The target is a cupin type-2 domain-containing protein from Verrucomicrobiota. The site is a patch of loops and neighboring strands, approached by a 121-residue nanobody.

Target sequence: MSSRSLLDPNASGIIHLPEAAQFSEAGIVSRTLLDEDGVRMTLFTFTAGQQLTEHATPARALVQILSGACEFSLAGKPTALRAGDFLHMPPGLPHAVLATEAFSMLLVTIRENRSAPANL

Starting nanobody: EVQLVESGGGLVQPGGSLRLSCAASGSVSNLIYAAWYRQAPGKGRELVAGIIYYGTLYYADSVKGRFTISRDNAKNTLYLQMNSLRPEDTAVYYCAFWIAEPDDYETSKYWGQGTLVTVSS

This is the structural model for those sequences.
């Protein structure tokens, strides 16, 4: 139940993301900036070679690459991304991440009201 | 709890066709992703075709134009129609259903046991 959000959800706040993006020799660091009303903002840092294996989420995801370079596999297709790139992933899209260089990203997930049925 | 059972695999000649079925038992509410994967001997598991939220379809480049994924919601069944089969399509085919957990960002991944497809003369 403990919230470790760097921002107070009931007050305005400012974070300088390059300073907040602290890499660890342990590999992947995540820091929750805000987690409120179905919106979660998380700052990630990856040392080179780190990866997240293929998964999907019911939330819509928005990714801003802040520094470095990575490879996102989107529905099995690898896509190279680097600082300045913005990525949108709809709910349910399978994806994986590989740090081709040490990189950082801002992830915003938006939990929608409910999953739509898969009708075909 | 969801259990997935694949069927429809077998031995077929090059150029032939097979239709794979994956029957789901249990509740499939909140399904966000359904797909067929395959694993050839000595190779990793690879995505063959998938259906995501709102019905968007994805296919591996190696199967585009030959394979068609579809789902029958009334029967809770996922299909893979495989046409113009080639020896390199030989693999164990697995179906996967990924189901969103209520009230969080987590998903549960369910896999079938696999069905063998062999394409050989």
């Amino acid at each position: 139940m403990s919230s470790r959000s760097l921002l107070d959800p009931n007050a305005s706040g400012i974070i300088h993301l390059p300073e907040a993006a602290q890499f660890s020799e342990a590999g992947i660091v995540s820091r929750t900036l805000l987690d409120e009303d179905g919106v979660r903002m998380t700052l990630f840092t990856f040392t080179a070679g780190q990866q997240l294996t293929e998964h999907a989420t019911p939330a819509r995801a928005l990714v801003q690459i802040l520094s470095g370079a990575c490879e996102f596999s989107l529905a099995g297709k690898p896509t190279a991304l680097r600082a300045g790139d913005f990525l949108h992933m709809p709910p349910g899209l399978p994806h994986a991440v590989l740090a081709t260089e040490a990189f950082s990203m801002l992830l915003v997930t938006i939990r929608e009201n409910r999953s739509a049925p898969a009708n075909l | 709890e969801v259990q997935l059972v694949e069927s429809g695999g077998g031995l077929v000649q090059p150029g032939g066709s097979l239709r794979l079925s994956c029957a789901a038992s249990g509740s499939v509410s909140n399904l966000i992703y359904a797909a067929w994967y395959r694993q050839a001997p000595g190779k990793g598991r690879e995505l063959v075709a998938g259906i995501i939220y709102y019905g968007t379809l994805y296919y591996a480049d190696s199967v585009k134009g030959r394979f068609t994924i579809s789902r029958d919601n009334a029967k809770n069944t996922l299909y893979l129609q495989m046409n113009s089969l080639r020896p390199e399509d030989t693999a164990v085919y697995y179906c996967a259903f990924w189901i969103a957990e209520p009230d969080d960002y987590e998903t549960s991944k369910y896999w079938g046991q696999g069905t063998l497809v062999t394409v050989s003369s």

Numbering runs sequentially along each chain, not by an antibody scheme. Initially, the nanobody's CDR3 lies along target Glu54 to Ala59, while CDR1 and CDR2 reach the target loop from Pro91 to Pro94. Every structure and outcome here is a model's prediction, untested by experiment. Each round edits the baseline, the best nanobody so far.

## Round 1: Ile32→Phe

In the Ile32→Phe variant, predicted recognition of the target is poorer than in the baseline. Ile32, in CDR1, nestles against target Ala56, Thr57, Pro58 and Gly92. The variant has no reliable pose, perhaps because a rigid ring is too bulky here. The baseline stays.

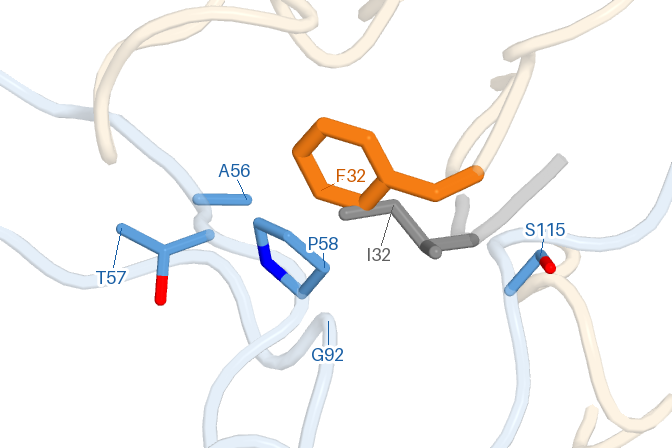
Ile32→Phe near target Ala56, Thr57, Pro58 and Gly92, with the old side chain gray, the new one orange and target residues blue. Dashes in these pictures mark polar contacts in a single prediction; the text counts only contacts that most of the models share.

## Round 2: Glu106→Ser

Predicted binding under Glu106→Ser is probably impaired. Glu106, in CDR3, only grazes target Pro58, yet the variant cannot be placed with confidence. So faint a contact does not explain the result. The edit is dropped.

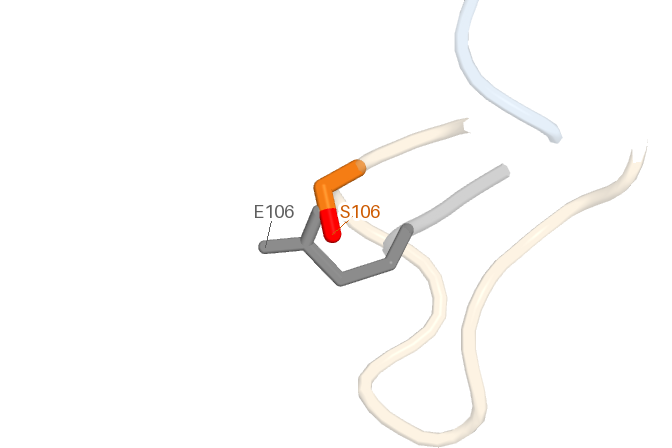
Glu106→Ser, with no target residue close enough to be drawn.

## Round 3: Thr107→Ala

The Thr107→Ala variant is expected to bind more strongly than the baseline. In CDR3, Thr107 hydrogen-bonds to the backbone of target Ala56. Alanine rests against that residue and bonds with it backbone to backbone, suggesting that a smaller side chain lets the main chains meet.

The pose shifts: binder Tyr105 gains a hydrogen bond to target Asp35, while binder Tyr53 leaves target Pro91 and binder Trp98 leaves target Glu54 and His55. This becomes the baseline.

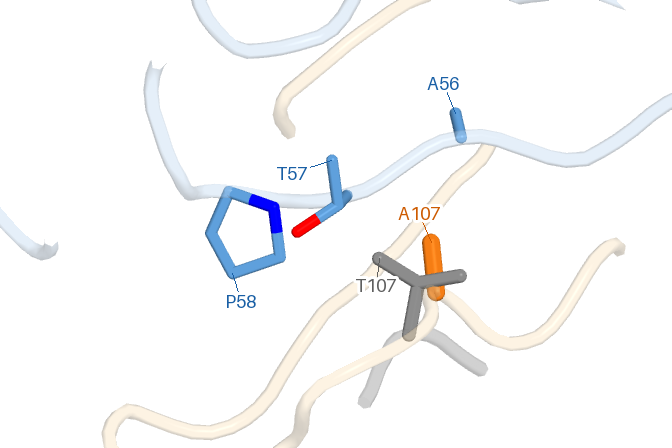
Thr107→Ala beside target Ala56, Thr57 and Pro58.

## Round 4: Ile32→Pro and Tyr105→Arg

It seems from the model that Ile32→Pro with Tyr105→Arg is highly unfavorable to binding. No dependable pose emerges. Proline may distort CDR1, and in CDR3 arginine puts a positive charge where tyrosine lay against target Arg40 and bonded to Asp35. Either could be responsible, and neither is kept.

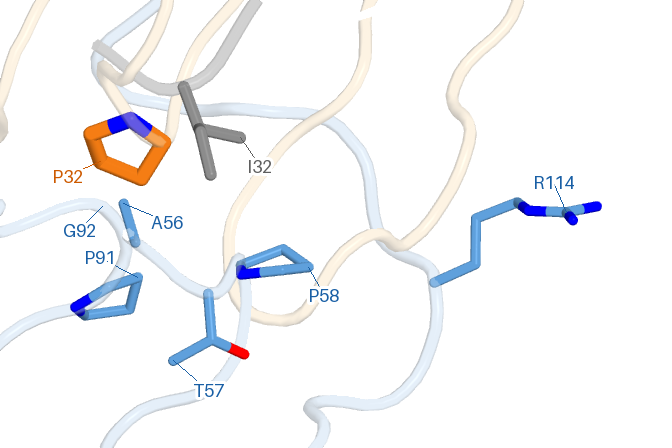
Ile32→Pro near target Ala56, Thr57, Pro58, Pro91 and Gly92.

## Round 5: Lys109→Leu

Relative to the baseline, Lys109→Leu makes the predicted interaction far weaker, leaving the pose uncertain. This CDR3 lysine only brushes target Glu54, so direct contact explains little, though attraction between their opposite charges may matter. Lysine stays.

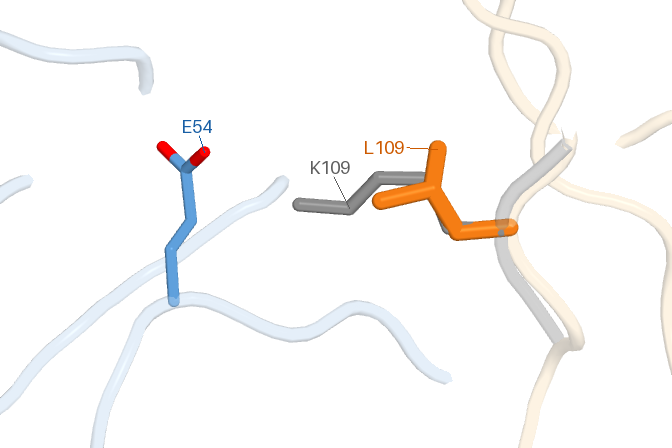
Lys109→Leu near target Glu54.

## Round 6: Tyr33→Asn

Consider Tyr33→Asn. Relative to the baseline, predicted affinity is sharply lowered, and no convincing pose is found. The CDR1 tyrosine covers target Gly92 and Pro94. Aromatic rings stack well on proline, and a short, polar asparagine probably cannot replace that surface. The edit is discarded.

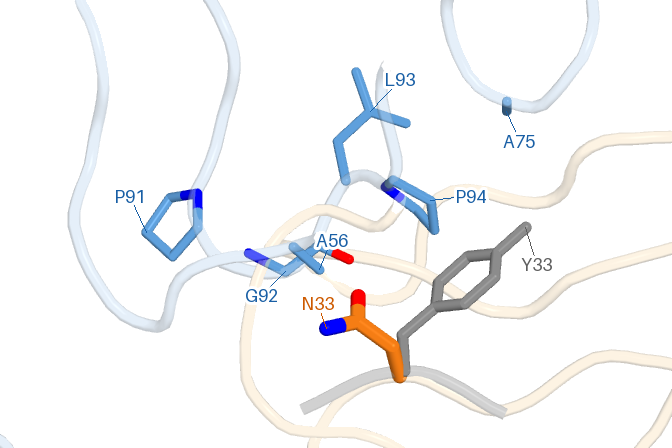
Tyr33→Asn, with the variant laid onto the earlier design's pose, near target Gly92, Leu93 and Pro94.

## Round 7: Trp98→Tyr

In the Trp98→Tyr variant, modelled recognition of the target is improved over the baseline. Trp98, in CDR3, lies against target Ala56 and Pro94. Tyrosine keeps the Ala56 contact and hydrogen-bonds to target Glu54, so a ring tipped with a hydroxyl appears to suit this partly acidic spot.

Elsewhere, binder Ile51 meets target Leu120, binder Tyr54 bonds to target Glu112, and binder Lys109 bonds to the backbone of target Glu54. Tyr98 is carried forward.

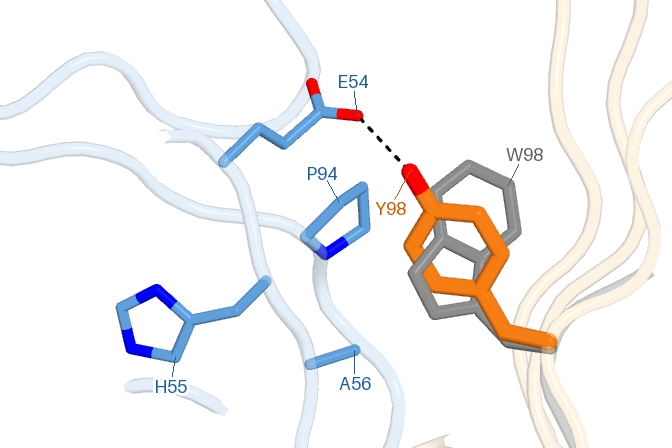
Trp98→Tyr beside target Glu54, His55, Ala56 and Pro94.

## Round 8: Ile32→Phe

Computed binding under Ile32→Phe, now on the updated baseline, is severely impaired. Isoleucine still touches target Ala56, Thr57, Pro58 and Gly92, and phenylalanine again yields no trustworthy pose. The intervening edits apparently make no room for a ring, so Ile32 stays.

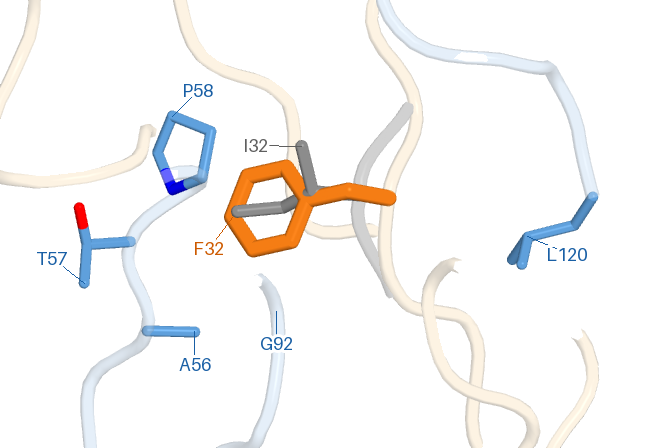
Ile32→Phe near target Ala56, Thr57, Pro58, Gly92 and Leu120.

## Round 9: Tyr33→Ile and Tyr98→Leu

The variant with Tyr33→Ile and Tyr98→Leu is predicted to bind much more weakly than the baseline. Its placement is unresolved. The pair removes the rings lying on target Pro94 and Ala56, and leucine cannot hydrogen-bond to target Glu54. Hydrophobicity alone seems insufficient, although the two effects cannot be separated. Both tyrosines stay.

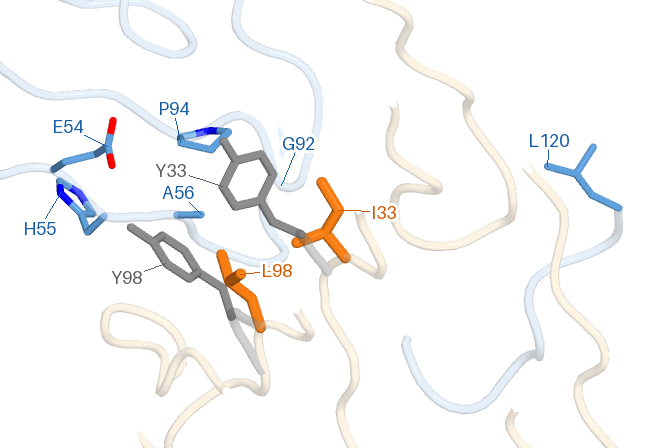
Tyr33→Ile and Tyr98→Leu near target Glu54, His55, Ala56 and Pro94.

## Round 10: Ile52→Leu

It seems that Ile52→Leu, when placed in the baseline, is favorable to predicted binding. In CDR2, isoleucine touches target Pro90, Gly92 and Leu93, whereas leucine touches only Gly92. However, binder Tyr98 gains contact with target His55 and Pro94, and binder Ala107 with target Ala56.

Binder Ile32, Ile51 and Tyr54 lose their respective contacts with target Ala56, Leu120 and Glu112. Leucine branches farther from the backbone, which may let CDR3 settle better. This is the new baseline.

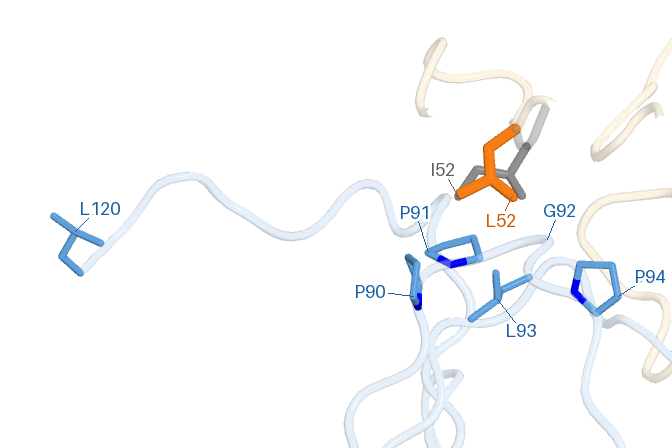
Ile52→Leu beside target Pro90, Pro91, Gly92 and Leu93.

## Round 11: Leu52→Ser and Asp104→Glu

Relative to the baseline, Leu52→Ser with Asp104→Glu makes the modelled interaction much weaker. Serine loses leucine's contact with target Gly92 and forms no lasting replacement. In CDR3, aspartate skims target Thr57 and Pro58, while glutamate skims Pro58 and Arg111. Lost hydrophobic packing is a plausible but unisolated cause. Both edits are dropped.

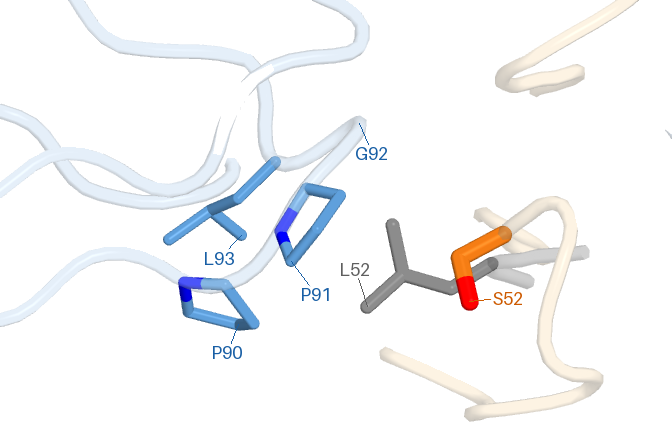
Leu52→Ser near target Pro90, Pro91, Gly92 and Leu93.

## Round 12: Tyr105→Phe

Consider Tyr105→Phe. Predicted affinity is neither appreciably raised nor lowered relative to the baseline. Phenylalanine loses the hydrogen bond to target Arg111, but still lies against Arg40 and Arg111 and keeps the backbone bond to target Thr57. Aromatic faces pair well with arginine, so the ring seems to matter more than the hydroxyl. The baseline is unchanged.

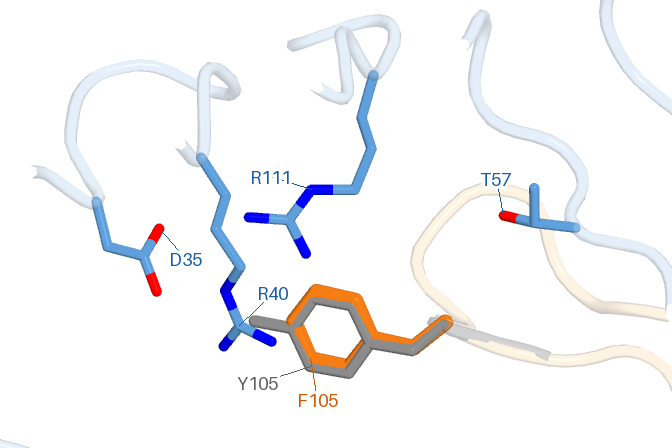
Tyr105→Phe beside target Asp35, Arg40, Thr57 and Arg111.

## Round 13: Glu101→Tyr and Asp104→Thr

With Glu101→Tyr and Asp104→Thr, predicted recognition is about equal to that of the baseline. Both replaced CDR3 residues sit at the fringe, near target Pro58. Tyrosine finds no stable partner, and threonine only grazes target Pro58 and Arg111.

Other changes may cancel out: for example, binder Tyr105 trades its bond to target Arg111 for one to the Gly38 backbone, and binder Ile32 regains target Ala56 while binder Ala107 loses its backbone bond there. Neither edit is adopted.

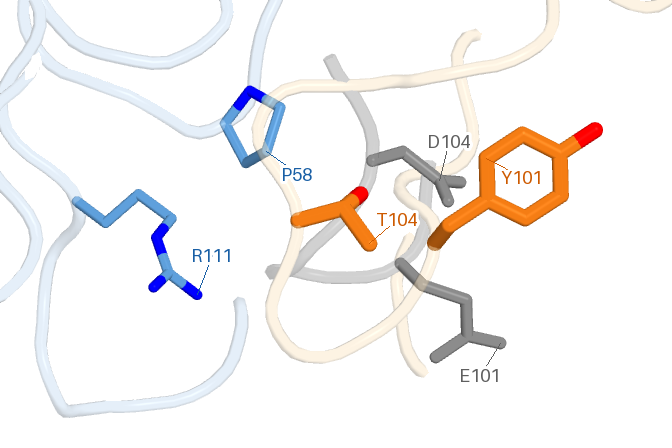
Glu101→Tyr and Asp104→Thr near target Pro58 and Arg111.

## Round 14: Asp104→Pro and Glu106→Ser

Predicted binding under Asp104→Pro with Glu106→Ser is improved. Unlike aspartate, proline sits against target Arg111, and it may stiffen CDR3. Serine gives up glutamate's contact with target His55 and only brushes Thr57 and Pro58.

Binder Tyr53 gains a backbone bond with target Ala118, and binder Ile51 regains target Leu120. Binder Tyr105 leaves target Arg111 and bonds to the Gly38 backbone, while binder Ala107 loses its backbone bond to target Ala56. Glu106→Ser alone was probably harmful on an earlier baseline, but that does not isolate proline's contribution here. Both edits are carried forward.

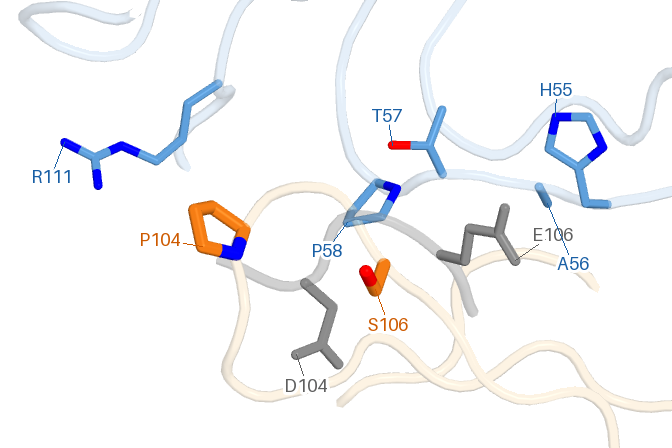
Asp104→Pro and Glu106→Ser near target His55, Thr57, Pro58 and Arg111.

## Round 15: Tyr58→Ile and Ala100→Asp

The variant with Tyr58→Ile and Ala100→Asp is expected to bind more weakly than the baseline. In CDR2, tyrosine covers target Ala75 and Leu93, whereas isoleucine scarcely reaches Leu93. In CDR3, charged aspartate loses alanine's nonpolar contact with target Pro58.

The pose shifts, adding some packing but separating binder Tyr37 from target Glu54 and binder Asn30 from target Arg114. Either edit could be the cause, and the baseline stays.

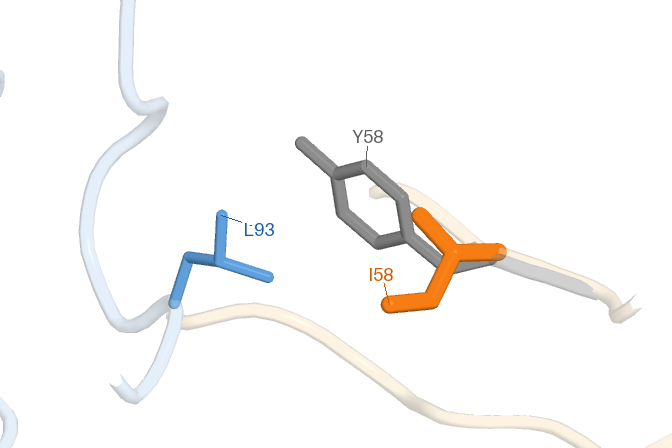
Tyr58→Ile near target Leu93, with the old binder laid onto the new pose.

## What the target wants

The best design carries Ile52→Leu, Trp98→Tyr, Asp104→Pro, Glu106→Ser and Thr107→Ala. It has a confidently modelled interface and is predicted to bind far better than the starting nanobody.

Final nanobody: EVQLVESGGGLVQPGGSLRLSCAASGSVSNLIYAAWYRQAPGKGRELVAGILYYGTLYYADSVKGRFTISRDNAKNTLYLQMNSLRPEDTAVYYCAFYIAEPDPYSASKYWGQGTLVTVSS

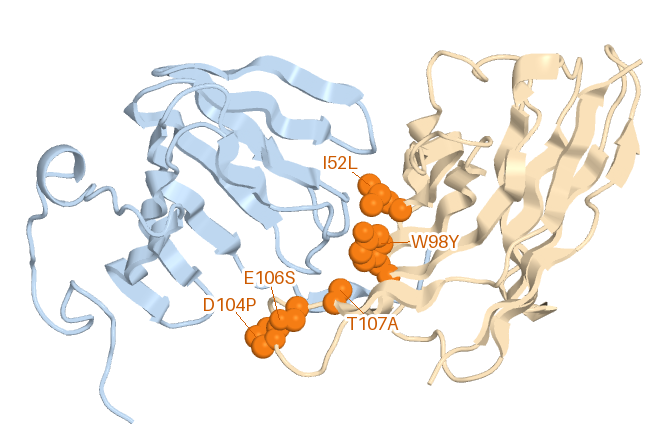
The final complex, with the target pale blue, the binder pale orange and side chains that differ from the start as orange spheres.

The predictions favor nonpolar cover for the target's proline-containing loops: binder Ile32 against target Pro58 and Gly92, Tyr33 over Pro94, and Leu52 at Gly92. Binder Tyr58 and Ala100 also seem worth keeping, though they were only changed together.

Target Glu54 is best met by hydrogen-bond donors and positive charge, supplied by binder Tyr37, Tyr98 and Lys109, the last now forming a salt bridge. Elsewhere in CDR3, the predictions favor a small residue at 107, an aromatic ring at 105 against target Arg40, and Pro104 paired with Ser106.

They argue against a bulky ring at binder position 32, a short polar residue at 33, and swapping the charge at 109 for leucine. From combined edits only, they also discourage proline at 32, serine at 52, aliphatic replacements for the tyrosines at 33, 58 and 98, aspartate at 100 and arginine at 105.